User: I want to learn what makes an antibody Fv bind one particular bacterial protein, the SseB protein N-terminal domain-containing protein. The sequence I have may be only one domain of it.
Target sequence: MAAFIKQANTYFVALYPQSGGSGRINFYCADDYRLYVIFTEDAASSTNTFNAGTKTGVAYADIVHFPYYIDLARNEKPVNVTFNPDATPPRFVIHSNEPIGEGEM
The starting Fv has a heavy-chain and a light-chain variable domain, each numbered sequentially from its first residue.
Starting binder: VH: QVQLQESGPGLVKPSETLSLTCAVSGYSISKWLYLGWIRQPPGKGLEWIGSIDFDGLTNYNPSLKSRVTISVDTSKNQFSLKLSSVTAADTAVYYCAGDLLEDDGSENWGQGTLVTVSS VL: QSVLTQPPSVSAAPGQKVTISCSGSSSNIGSGSVSWYQQLPGTAPKRLIYDSSKRPSGIPDRFSGSKSGTSATLGITGLQTGDEADYYCGTREPFDIVVFGGGTKLEIK

Predicted complex (target, then binder):
Amino acid sequence: MAAFIKQANTYFVALYPQSGGSGRINFYCADDYRLYVIFTEDAASSTNTFNAGTKTGVAYADIVHFPYYIDLARNEKPVNVTFNPDATPPRFVIHSNEPIGEGEM
Amino acid sequence: QVQLQESGPGLVKPSETLSLTCAVSGYSISKWLYLGWIRQPPGKGLEWIGSIDFDGLTNYNPSLKSRVTISVDTSKNQFSLKLSSVTAADTAVYYCAGDLLEDDGSENWGQGTLVTVSS
Amino acid sequence: QSVLTQPPSVSAAPGQKVTISCSGSSSNIGSGSVSWYQQLPGTAPKRLIYDSSKRPSGIPDRFSGSKSGTSATLGITGLQTGDEADYYCGTREPFDIVVFGGGTKLEIK
């Protein structure tokens, strides 16, 4: 399954104020695709997954990076998600819509 | 074969809490993204009550949200619904489901159980 | 007051074709997939269509689904008396909310 891009239409943010701290960002994308990013202190112990049947990716990120994801989600219009289901493990890129090297100078 | 079975009291008094358990056999509920509850009042349509996802995040029907609690017990391969402060309007057939609206073939429904709210 | 609008009933003769519509919005059908369910009297709903147009194993190809814009359609050809049932569409809205249509009663006359 080749890599493909889906525009994120909206997102959901949760922070869990408990010991250790954790959080989550859900990106709801075109054509019913979803990327759930789980933020923990031990993200390296978890492996990304993608289920083509549910069109759902699950990714894990370190909670210390949570503010960067929020900054991207809040400030980019629109946000895109690239899905790479054939990578091992599956890879996802949350990125801006603006092409690099075009008139954003 | 995957089987879901709702269980709980078939009769609940007004103002009390409706409590149901969905017992699952033939599949680990931890493999579903969502564990959900749906109801259908007699002669009416389907109404989604809410879901709990693989990470414990709950989403509830806004019209019911203040009265709904969904919980999971993975060690028993079961999940539960509590609906507080019931009235006659909560009389319905209640269904549990795994991966409702998901399209990988994992969506499964229970048989349904009628709960009547009556004094 | 269903978020998704279906006609309350449709009717057709055995052997004919019928379509059942489901009208939503850009935030649900317009951006997501649609499922269709058949509910025979006294039974749990049975999924006929998922991902807008796919059939689960065991569902005959005379059942079909499609969507365009903010609307979805269930098609049934070669109607049989056993098709008399209630039919529901379902989809997701943002933040993993599930919505159903009000249901359509199919009468075979």
What does the target offer a binder?

Model: The modelled site is a strand surface edged by loops. Its strands present aromatic residues (Phe12, Tyr16, Tyr28, Tyr36) beside two arginines, Arg24 and Arg34. A segment from Asn48 to Lys55 adds small and polar residues and a lysine, while Asp31 and Asp32 form an acidic patch. In the starting design, heavy-chain Asp53 and Asp55 pair with the target's Arg24, light-chain Asp96 with Arg34, light-chain Asp51 with Lys55 and light-chain Arg92 with Asp32. Nobody has made or tested any of these antibodies: the structures and the binding effects are all computed.

User: Start with the heavy chain. What would you expect if L33F in CDR-H1 and D53E in CDR-H2 were applied together?

Model: Leu33 rests against the target's Thr54 and Thr56, and Asp53 forms a salt bridge with Arg24. Expect weaker binding, according to the prediction, so the starting design remains the working design. The variant's modelled pose is too uncertain to read new contacts from. Both substitutions keep the chemical character but add size, so crowding is a possible cause. The pair doesn't show which one matters.

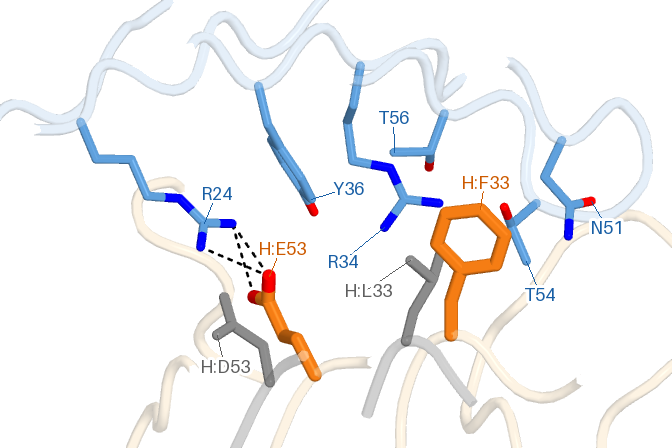
Heavy-chain L33F and D53E near the target's Arg24, Tyr36, Thr54 and Thr56, with old side chains gray, new ones orange and target residues blue. Throughout, dashed lines are the polar contacts of just the one model drawn; the text counts only contacts that most of the models share.

User: Predict the outcome of heavy-chain D99N, in CDR-H3, on complex formation.

Model: Asp99 has no lasting contact with the target. Complex formation is predicted to be favoured, and D99N enters the working design. Asn99 only grazes the target's Thr54, while heavy-chain Tyr34 loses its contact with Arg34. Those contacts don't explain the improvement. The substitution does remove a negative charge, but whether that is the cause remains open.

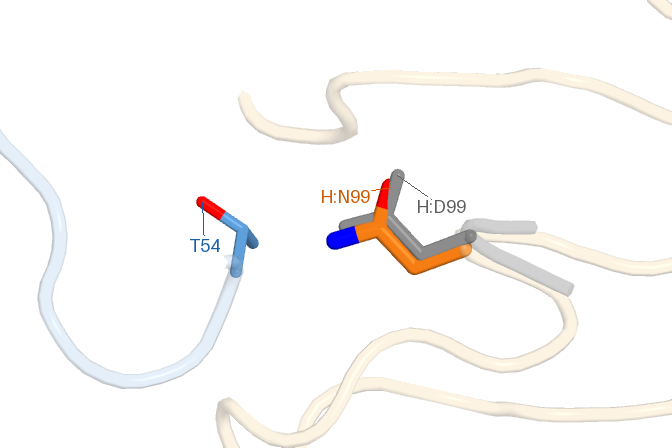
Heavy-chain D99N beside the target's Thr54.

User: Label the variant with heavy-chain D103S and D104G, also in CDR-H3: gain, loss or neutral?

Model: Asp103 and the target's Gly53 are joined by hydrogen bonding between their backbones, and Asp104 lies against Gly53 and Thr54. The predicted label is loss, and a large one, so the working design is unchanged. No dependable pose shows what replaces those contacts. Glycine has no side chain with which to restore Asp104's contact, which may contribute, but the two substitutions were not separated.

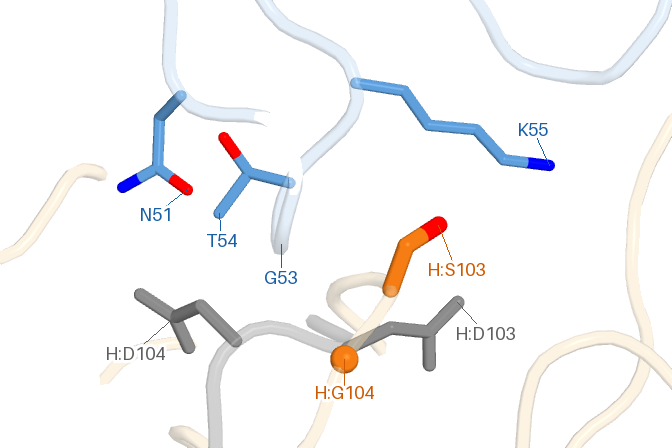
Heavy-chain D103S and D104G near the target's Asn51, Gly53, Thr54 and Lys55.

User: What would you expect if D103S came instead with heavy-chain L100P?

Model: Leu100 has no steady partner on the target, and Asp103 still has its backbone link to Gly53. Expect stronger binding, by prediction; both substitutions are carried forward. The antibody shifts on the target. Pro100 makes a backbone hydrogen bond to Asn51, while Ser103 only brushes residues 50 to 53. Elsewhere on the heavy chain, Leu33 now meets Tyr36, Phe54 meets Ile38, and Asp55 hydrogen-bonds to Tyr16. Proline's stiffness may help hold the loop in shape, though the pair doesn't isolate its effect. D103S is evidently not harmful in every context.

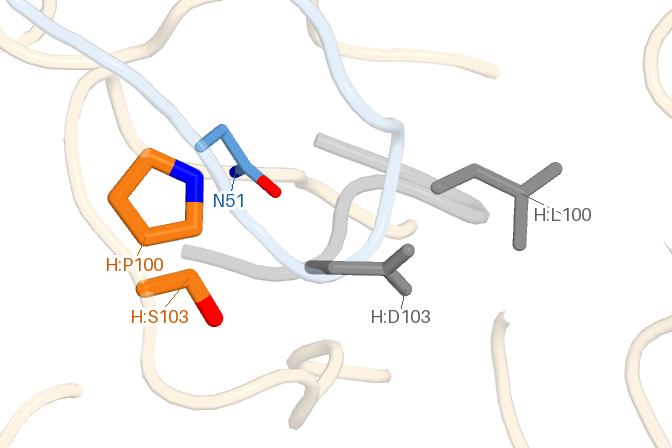
Heavy-chain L100P and D103S near the target's Asn51, with the old binder laid onto the new pose.

User: Predict the outcome of restoring the aspartate, heavy-chain S103D, together with light-chain F95K in CDR-L3.

Model: Ser103 has only those light touches, whereas light-chain Phe95 sits against the target's Thr10, Phe12 and Tyr28. Complex formation is predicted to be disfavoured, and the working design stays put. Asp103 touches the target as lightly as serine did, and Lys95 keeps only a faint contact with Tyr28. Light-chain Arg92 also loses hydrogen bonds to Arg34, Tyr36 and Thr56. A likely factor is the swap of an aromatic ring for a charged chain in a largely aromatic spot, but S103D may share the blame.

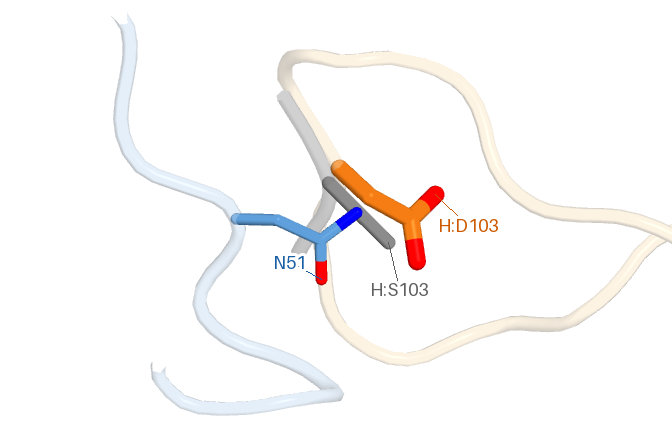
Heavy-chain S103D beside the target's Asn51.

User: Label the variant with heavy-chain F54Y, in CDR-H2, and L101V, in CDR-H3.

Model: Phe54 lies against the target's Ile38 and Val58, and Leu101 against Thr49. This is a predicted loss, again large, and neither substitution is kept. Tyr54 trades its old contacts for a hydrogen bond to Tyr60. Val101 stays on Thr49, with a backbone hydrogen bond to Asn51. Light-chain Arg92 turns to Asp32 and the backbone of Thr54, giving up its bond to Tyr36. These modest exchanges don't explain so large a drop.

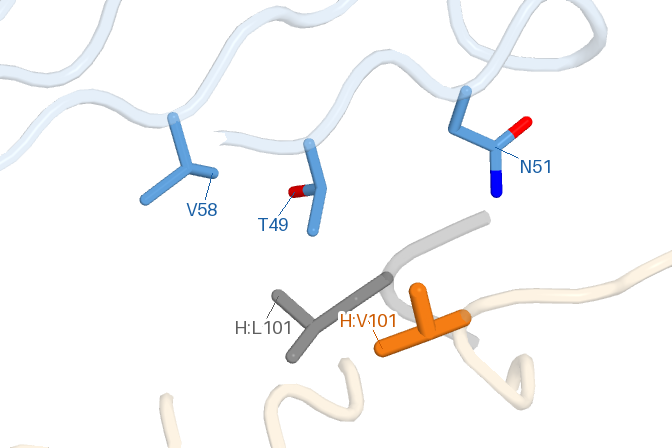
Heavy-chain L101V near the target's Thr49, Asn51 and Val58.

User: What would you expect if heavy-chain F54T were applied alone?

Model: The starting point is the same Phe54, in contact with Ile38 and Val58. Expect roughly unchanged binding, by prediction. The substitution is not adopted. Thr54 just reaches Ile38, and neighbouring heavy-chain Asp55 gains a contact there. Since this variant isolates the position, the aromatic ring seems to contribute little that threonine cannot replace.

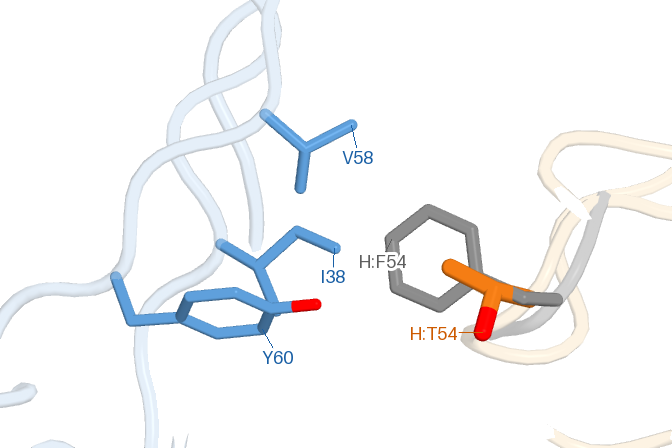
Heavy-chain F54T near the target's Ile38, Val58 and Tyr60.

User: Predict the outcome of heavy-chain L57W, in CDR-H2, with light-chain D51Y, in CDR-L2.

Model: Leu57 fits against the target's Phe12 and Arg24, while light-chain Asp51 both touches Lys55 and forms a salt bridge with it. Complex formation is predicted to be strongly disfavoured, and the working design holds. The model offers no trustworthy placement for either new side chain. Tyrosine lacks the negative charge that pairs with Lys55, a plausible part of the cost, but the bulky tryptophan changes at the same time.

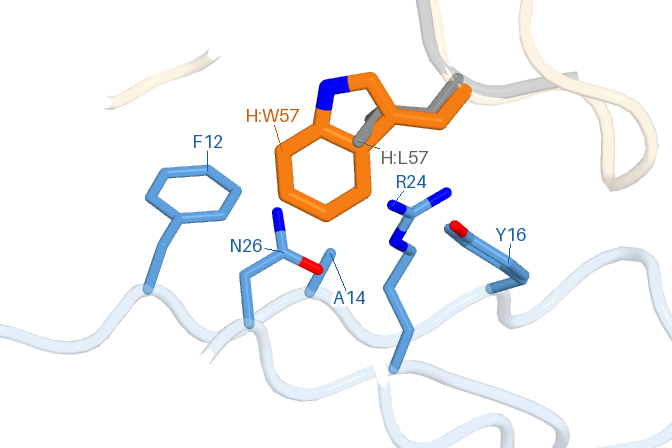
Heavy-chain L57W near the target's Phe12, Ala14, Tyr16 and Arg24.

User: Label the variant with heavy-chain F54N and light-chain D96S, the latter in CDR-L3.

Model: Phe54 has its usual neighbours, Ile38 and Val58. Light-chain Asp96 does more: a salt bridge with Arg34, hydrogen bonds to Tyr28 and Tyr36, and contact with Tyr28's side chain. The label is a large predicted loss; nothing carries over. Ser96 retains just a hydrogen bond to Arg34, and Asn54 just a light touch on Tyr60. Light-chain Arg92 also exchanges partners, leaving Tyr36 and Thr56 for Asp32 and Thr54. Losing the negative charge opposite Arg34 is the likelier cause, although the variant contains both substitutions.

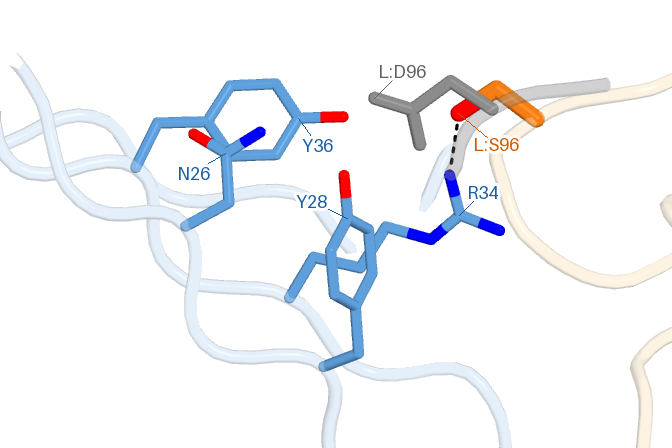
Light-chain D96S near the target's Tyr28, Arg34 and Tyr36.

User: What would you expect if heavy-chain L33I were combined with light-chain F95E?

Model: Since the pose shifted, Leu33 touches the target's Tyr36, Asn51 and Thr56. Light-chain Phe95 covers Thr10, Phe12 and Tyr28. Expect weaker binding, the prediction says, so the working design is unchanged. Ile33 keeps only Thr56, and Glu95 has no lasting contact. Heavy-chain Ser103 gains a hydrogen bond to Asn51, but light-chain Arg92 loses those to Arg34, Tyr36 and Thr56. As with lysine, a charged side chain probably suits position 95 poorly; L33I may also contribute.

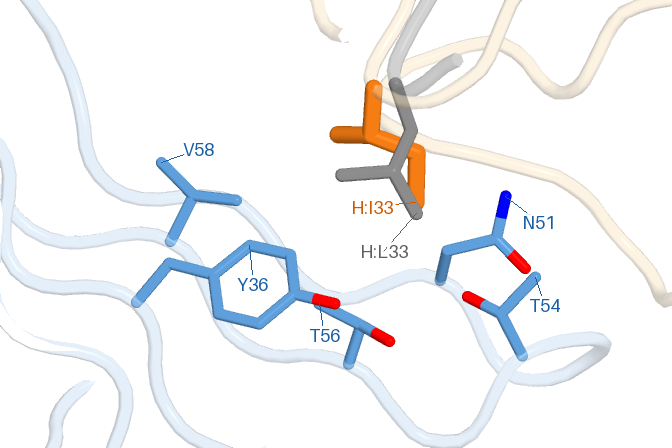
Heavy-chain L33I near the target's Tyr36, Asn51, Thr54 and Thr56.

User: Predict the outcome of heavy-chain G105D, in CDR-H3, with light-chain S33F, in CDR-L1.

Model: Gly105 only skims the target's Gly53. Light-chain Ser33 is busier, touching Asp32 and hydrogen-bonding to it through both backbone and side chain. Complex formation is predicted to be disfavoured, and neither substitution is retained. Asp105 skims Gly53 just as glycine did. Phe33 still touches Asp32 but loses both kinds of hydrogen bond, and light-chain Arg92 loses bonds to Arg34 and Tyr36. Phenylalanine's side chain cannot hydrogen-bond to an acidic neighbour, which probably hurts, though G105D is not excluded.

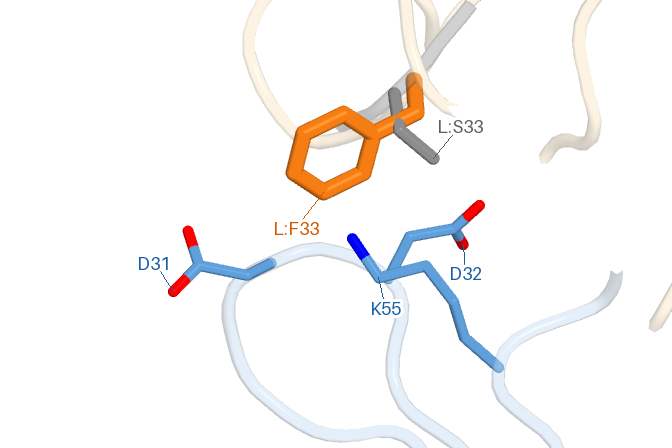
Light-chain S33F near the target's Asp31, Asp32 and Lys55.

User: Label the variant with heavy-chain F54L and light-chain D96Y.

Model: The residues replaced are Phe54, on Ile38 and Val58, and light-chain Asp96, with its salt bridge to Arg34 and its bonds to Tyr28 and Tyr36. The prediction is loss, by a wide margin, leaving the working design as it was. No reliable pose emerges for either replacement. Tyrosine, like serine, cannot supply the negative charge facing Arg34, which is a reasonable suspicion rather than an isolated result.

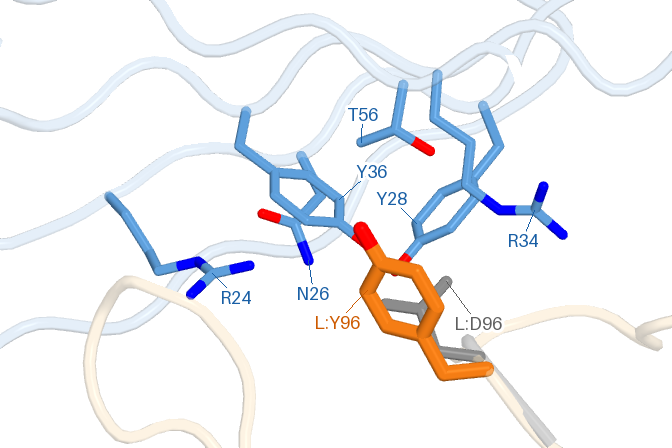
Light-chain D96Y near the target's Tyr28, Arg34 and Tyr36, with the variant laid onto the earlier design's pose.

User: What would you expect if light-chain D96E were paired with heavy-chain N59H, in CDR-H2?

Model: Asp96 holds the same salt bridge and tyrosine bonds, while heavy-chain Asn59 has no steady contact with the target. Expect stronger binding, by prediction, and both substitutions join the working design. Glu96 keeps every one of aspartate's interactions and adds contact with Tyr36's side chain. His59 remains without a steady contact, and light-chain Phe95 lets go of Thr10. Glutamate's extra length with the same charge is the likely benefit, but N59H was never tried separately.

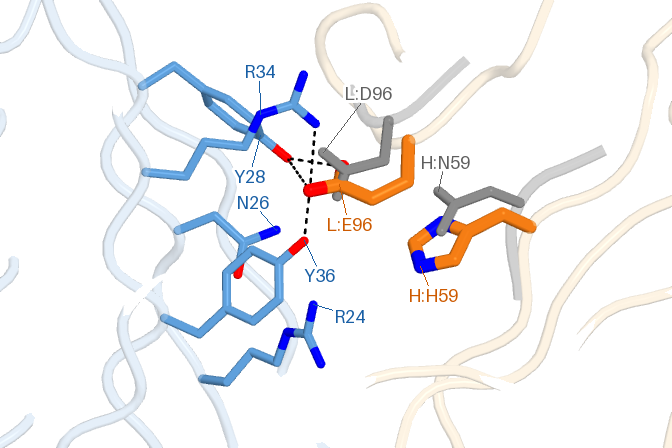
Light-chain D96E and heavy-chain N59H near the target's Arg24, Tyr28, Arg34 and Tyr36.

User: Predict the outcome of heavy-chain D55Y, in CDR-H2, with light-chain E96G.

Model: Asp55 forms a salt bridge with the target's Arg24 and hydrogen-bonds to Tyr16, touching both. Light-chain Glu96 bridges to Arg34 and engages Tyr28 and Tyr36. Complex formation is predicted to be heavily disfavoured, and the working design keeps both acids. Neither new residue can be placed with confidence. The variant removes two negative charges that face arginines, a sensible explanation for the drop, but it cannot apportion the damage.

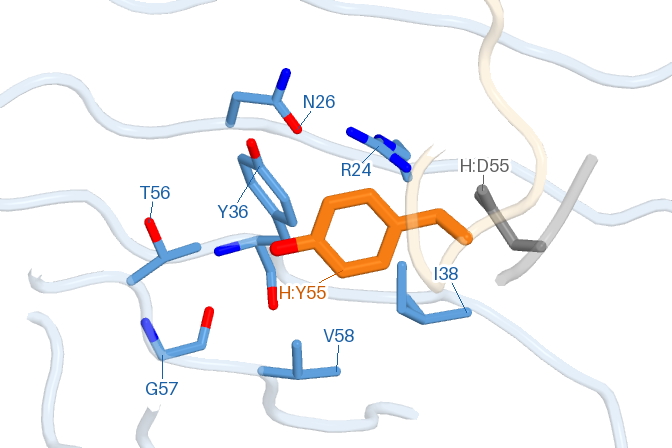
Heavy-chain D55Y near the target's Arg24, Tyr36, Ile38 and Val58, with the variant laid onto the earlier design's pose.

User: Label the variant with heavy-chain L101F and S103D, both in CDR-H3.

Model: Leu101 touches the target's Thr49 and shares backbone hydrogen bonding with Asn51; Ser103 only brushes the residues around it. The predicted label is loss, and the working design stands. Phe101 moves to Val58, giving up Thr49 and the Asn51 link, and Asp103 grazes Asn51 and Gly53. The light chain gains a backbone link from Ser31 to Asp31, while Ser33 loses contact with Asp32. Phenylalanine's larger size may displace the loop, but S103D clouds the reading.

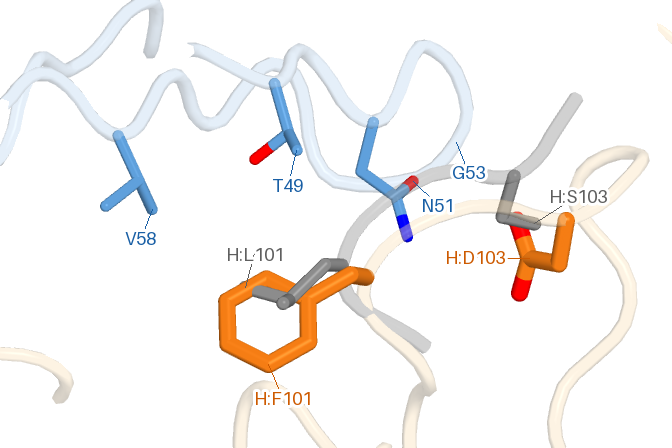
Heavy-chain L101F and S103D near the target's Thr49, Asn51, Gly53 and Val58.

User: What would you expect if heavy-chain L57N were the only substitution?

Model: Leu57 is still nestled against Phe12 and Arg24. Expect much weaker binding, on this prediction, with leucine kept. Asn57 makes only glancing contact with Phe12, Tyr16 and Arg24, and heavy-chain Asp55 loses its contact with Tyr16's side chain. Here the effect belongs to one substitution. A polar amide is probably a poor substitute for leucine's greasy side chain against Phe12.

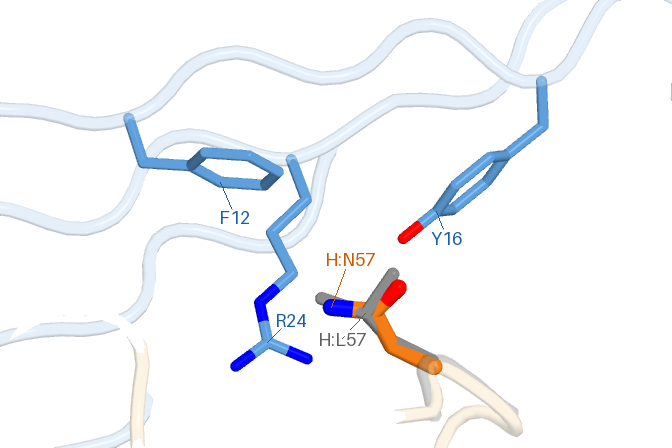
Heavy-chain L57N near the target's Phe12, Tyr16 and Arg24.

User: Predict the outcome of heavy-chain L57W with light-chain D51Q.

Model: Leu57 has the same two neighbours, and light-chain Asp51 still pairs with the target's Lys55. Complex formation is predicted to be disfavoured by a large margin, and both original residues stay. This time the new contacts are visible: Trp57 reaches Phe12, Ala14 and Arg24, while Gln51 touches Lys55 and hydrogen-bonds to the backbone of Ala52. Heavy-chain Asp55 loses contact with Tyr16, as light-chain Ser33 does with Asp32. Neutral glutamine cannot replace the salt bridge to Lys55, a likely cost, though tryptophan's share is unknown.

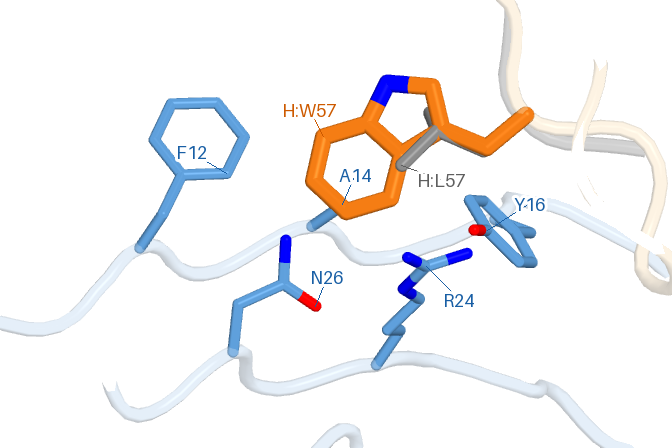
Heavy-chain L57W near the target's Phe12, Ala14, Tyr16 and Arg24.

User: Label the variant with heavy-chain N99Y and light-chain R92S.

Model: Asn99 lightly touches the target's Asn51 and Thr54. Light-chain Arg92 hydrogen-bonds to Tyr36 and Thr56, makes a backbone hydrogen bond to Arg34, and lies against Arg34 and Thr54 despite the like charge nearby. The label is a predicted loss, a severe one, so the working design is unaltered. No clear pose shows the replacements. Serine is too short to match arginine's reach, which may explain much of it, but N99Y could also contribute.

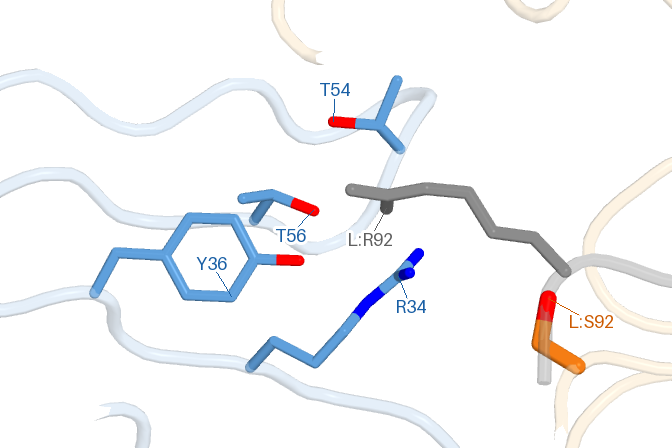
Light-chain R92S near the target's Arg34, Tyr36, Thr54 and Thr56.

User: So which design comes out best, and how does it differ from the start?

Model: It is the working design that gained light-chain D96E and heavy-chain N59H, on top of heavy-chain D99N, L100P and D103S. It is predicted to bind far better than the starting design, and its modelled interface is confident.
Best predicted binder: VH: QVQLQESGPGLVKPSETLSLTCAVSGYSISKWLYLGWIRQPPGKGLEWIGSIDFDGLTHYNPSLKSRVTISVDTSKNQFSLKLSSVTAADTAVYYCAGNPLESDGSENWGQGTLVTVSS VL: QSVLTQPPSVSAAPGQKVTISCSGSSSNIGSGSVSWYQQLPGTAPKRLIYDSSKRPSGIPDRFSGSKSGTSATLGITGLQTGDEADYYCGTREPFEIVVFGGGTKLEIK

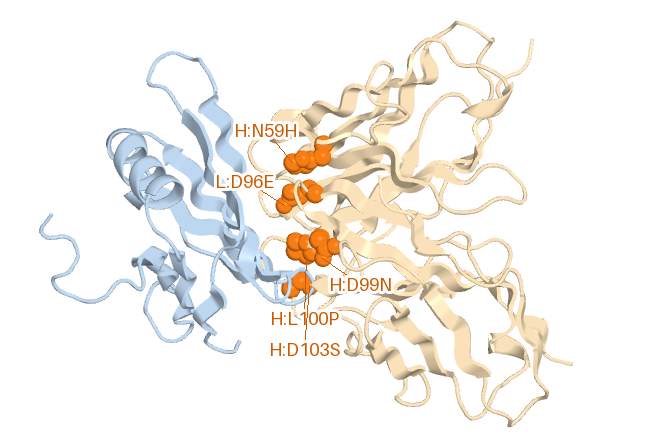
The whole final complex, with the target pale blue, the binder pale orange and the side chains that differ from the start shown as orange spheres.

User: What does this target want from a binder?

Model: The predictions favor acids facing its basic residues. At light-chain 96, glutamate looks best: it reaches Arg34, Tyr28 and Tyr36, while every variant with serine, tyrosine or glycine there falls far behind, always alongside a second substitution. Heavy-chain Asp53 and Asp55 serve Arg24, and light-chain Asp51 serves Lys55; replacing any of them coincided with a loss, but never in isolation.

The clearest single lesson is heavy-chain Leu57, which wants to stay greasy and medium-sized against Phe12. Asparagine alone is predicted to be very costly, and tryptophan failed in both pairings. Light-chain 95 appears to want an aromatic ring rather than a charge of either sign. Light-chain 92 appears to want arginine's reach, and light-chain 33 a small residue that can hydrogen-bond to Asp32.

In CDR-H3, the predictions favor Pro100 with Ser103, and leucine at 101, near Asn51 and Thr49. Leucine also remains the best supported choice at heavy-chain 33. Heavy-chain 54 is more forgiving, since threonine alone does about as well as phenylalanine. The things to avoid are stripping acids from the arginines and lysine, putting charge among the aromatics, and assuming that added bulk will help. Where substitutions came in pairs, these remain leads to test one at a time.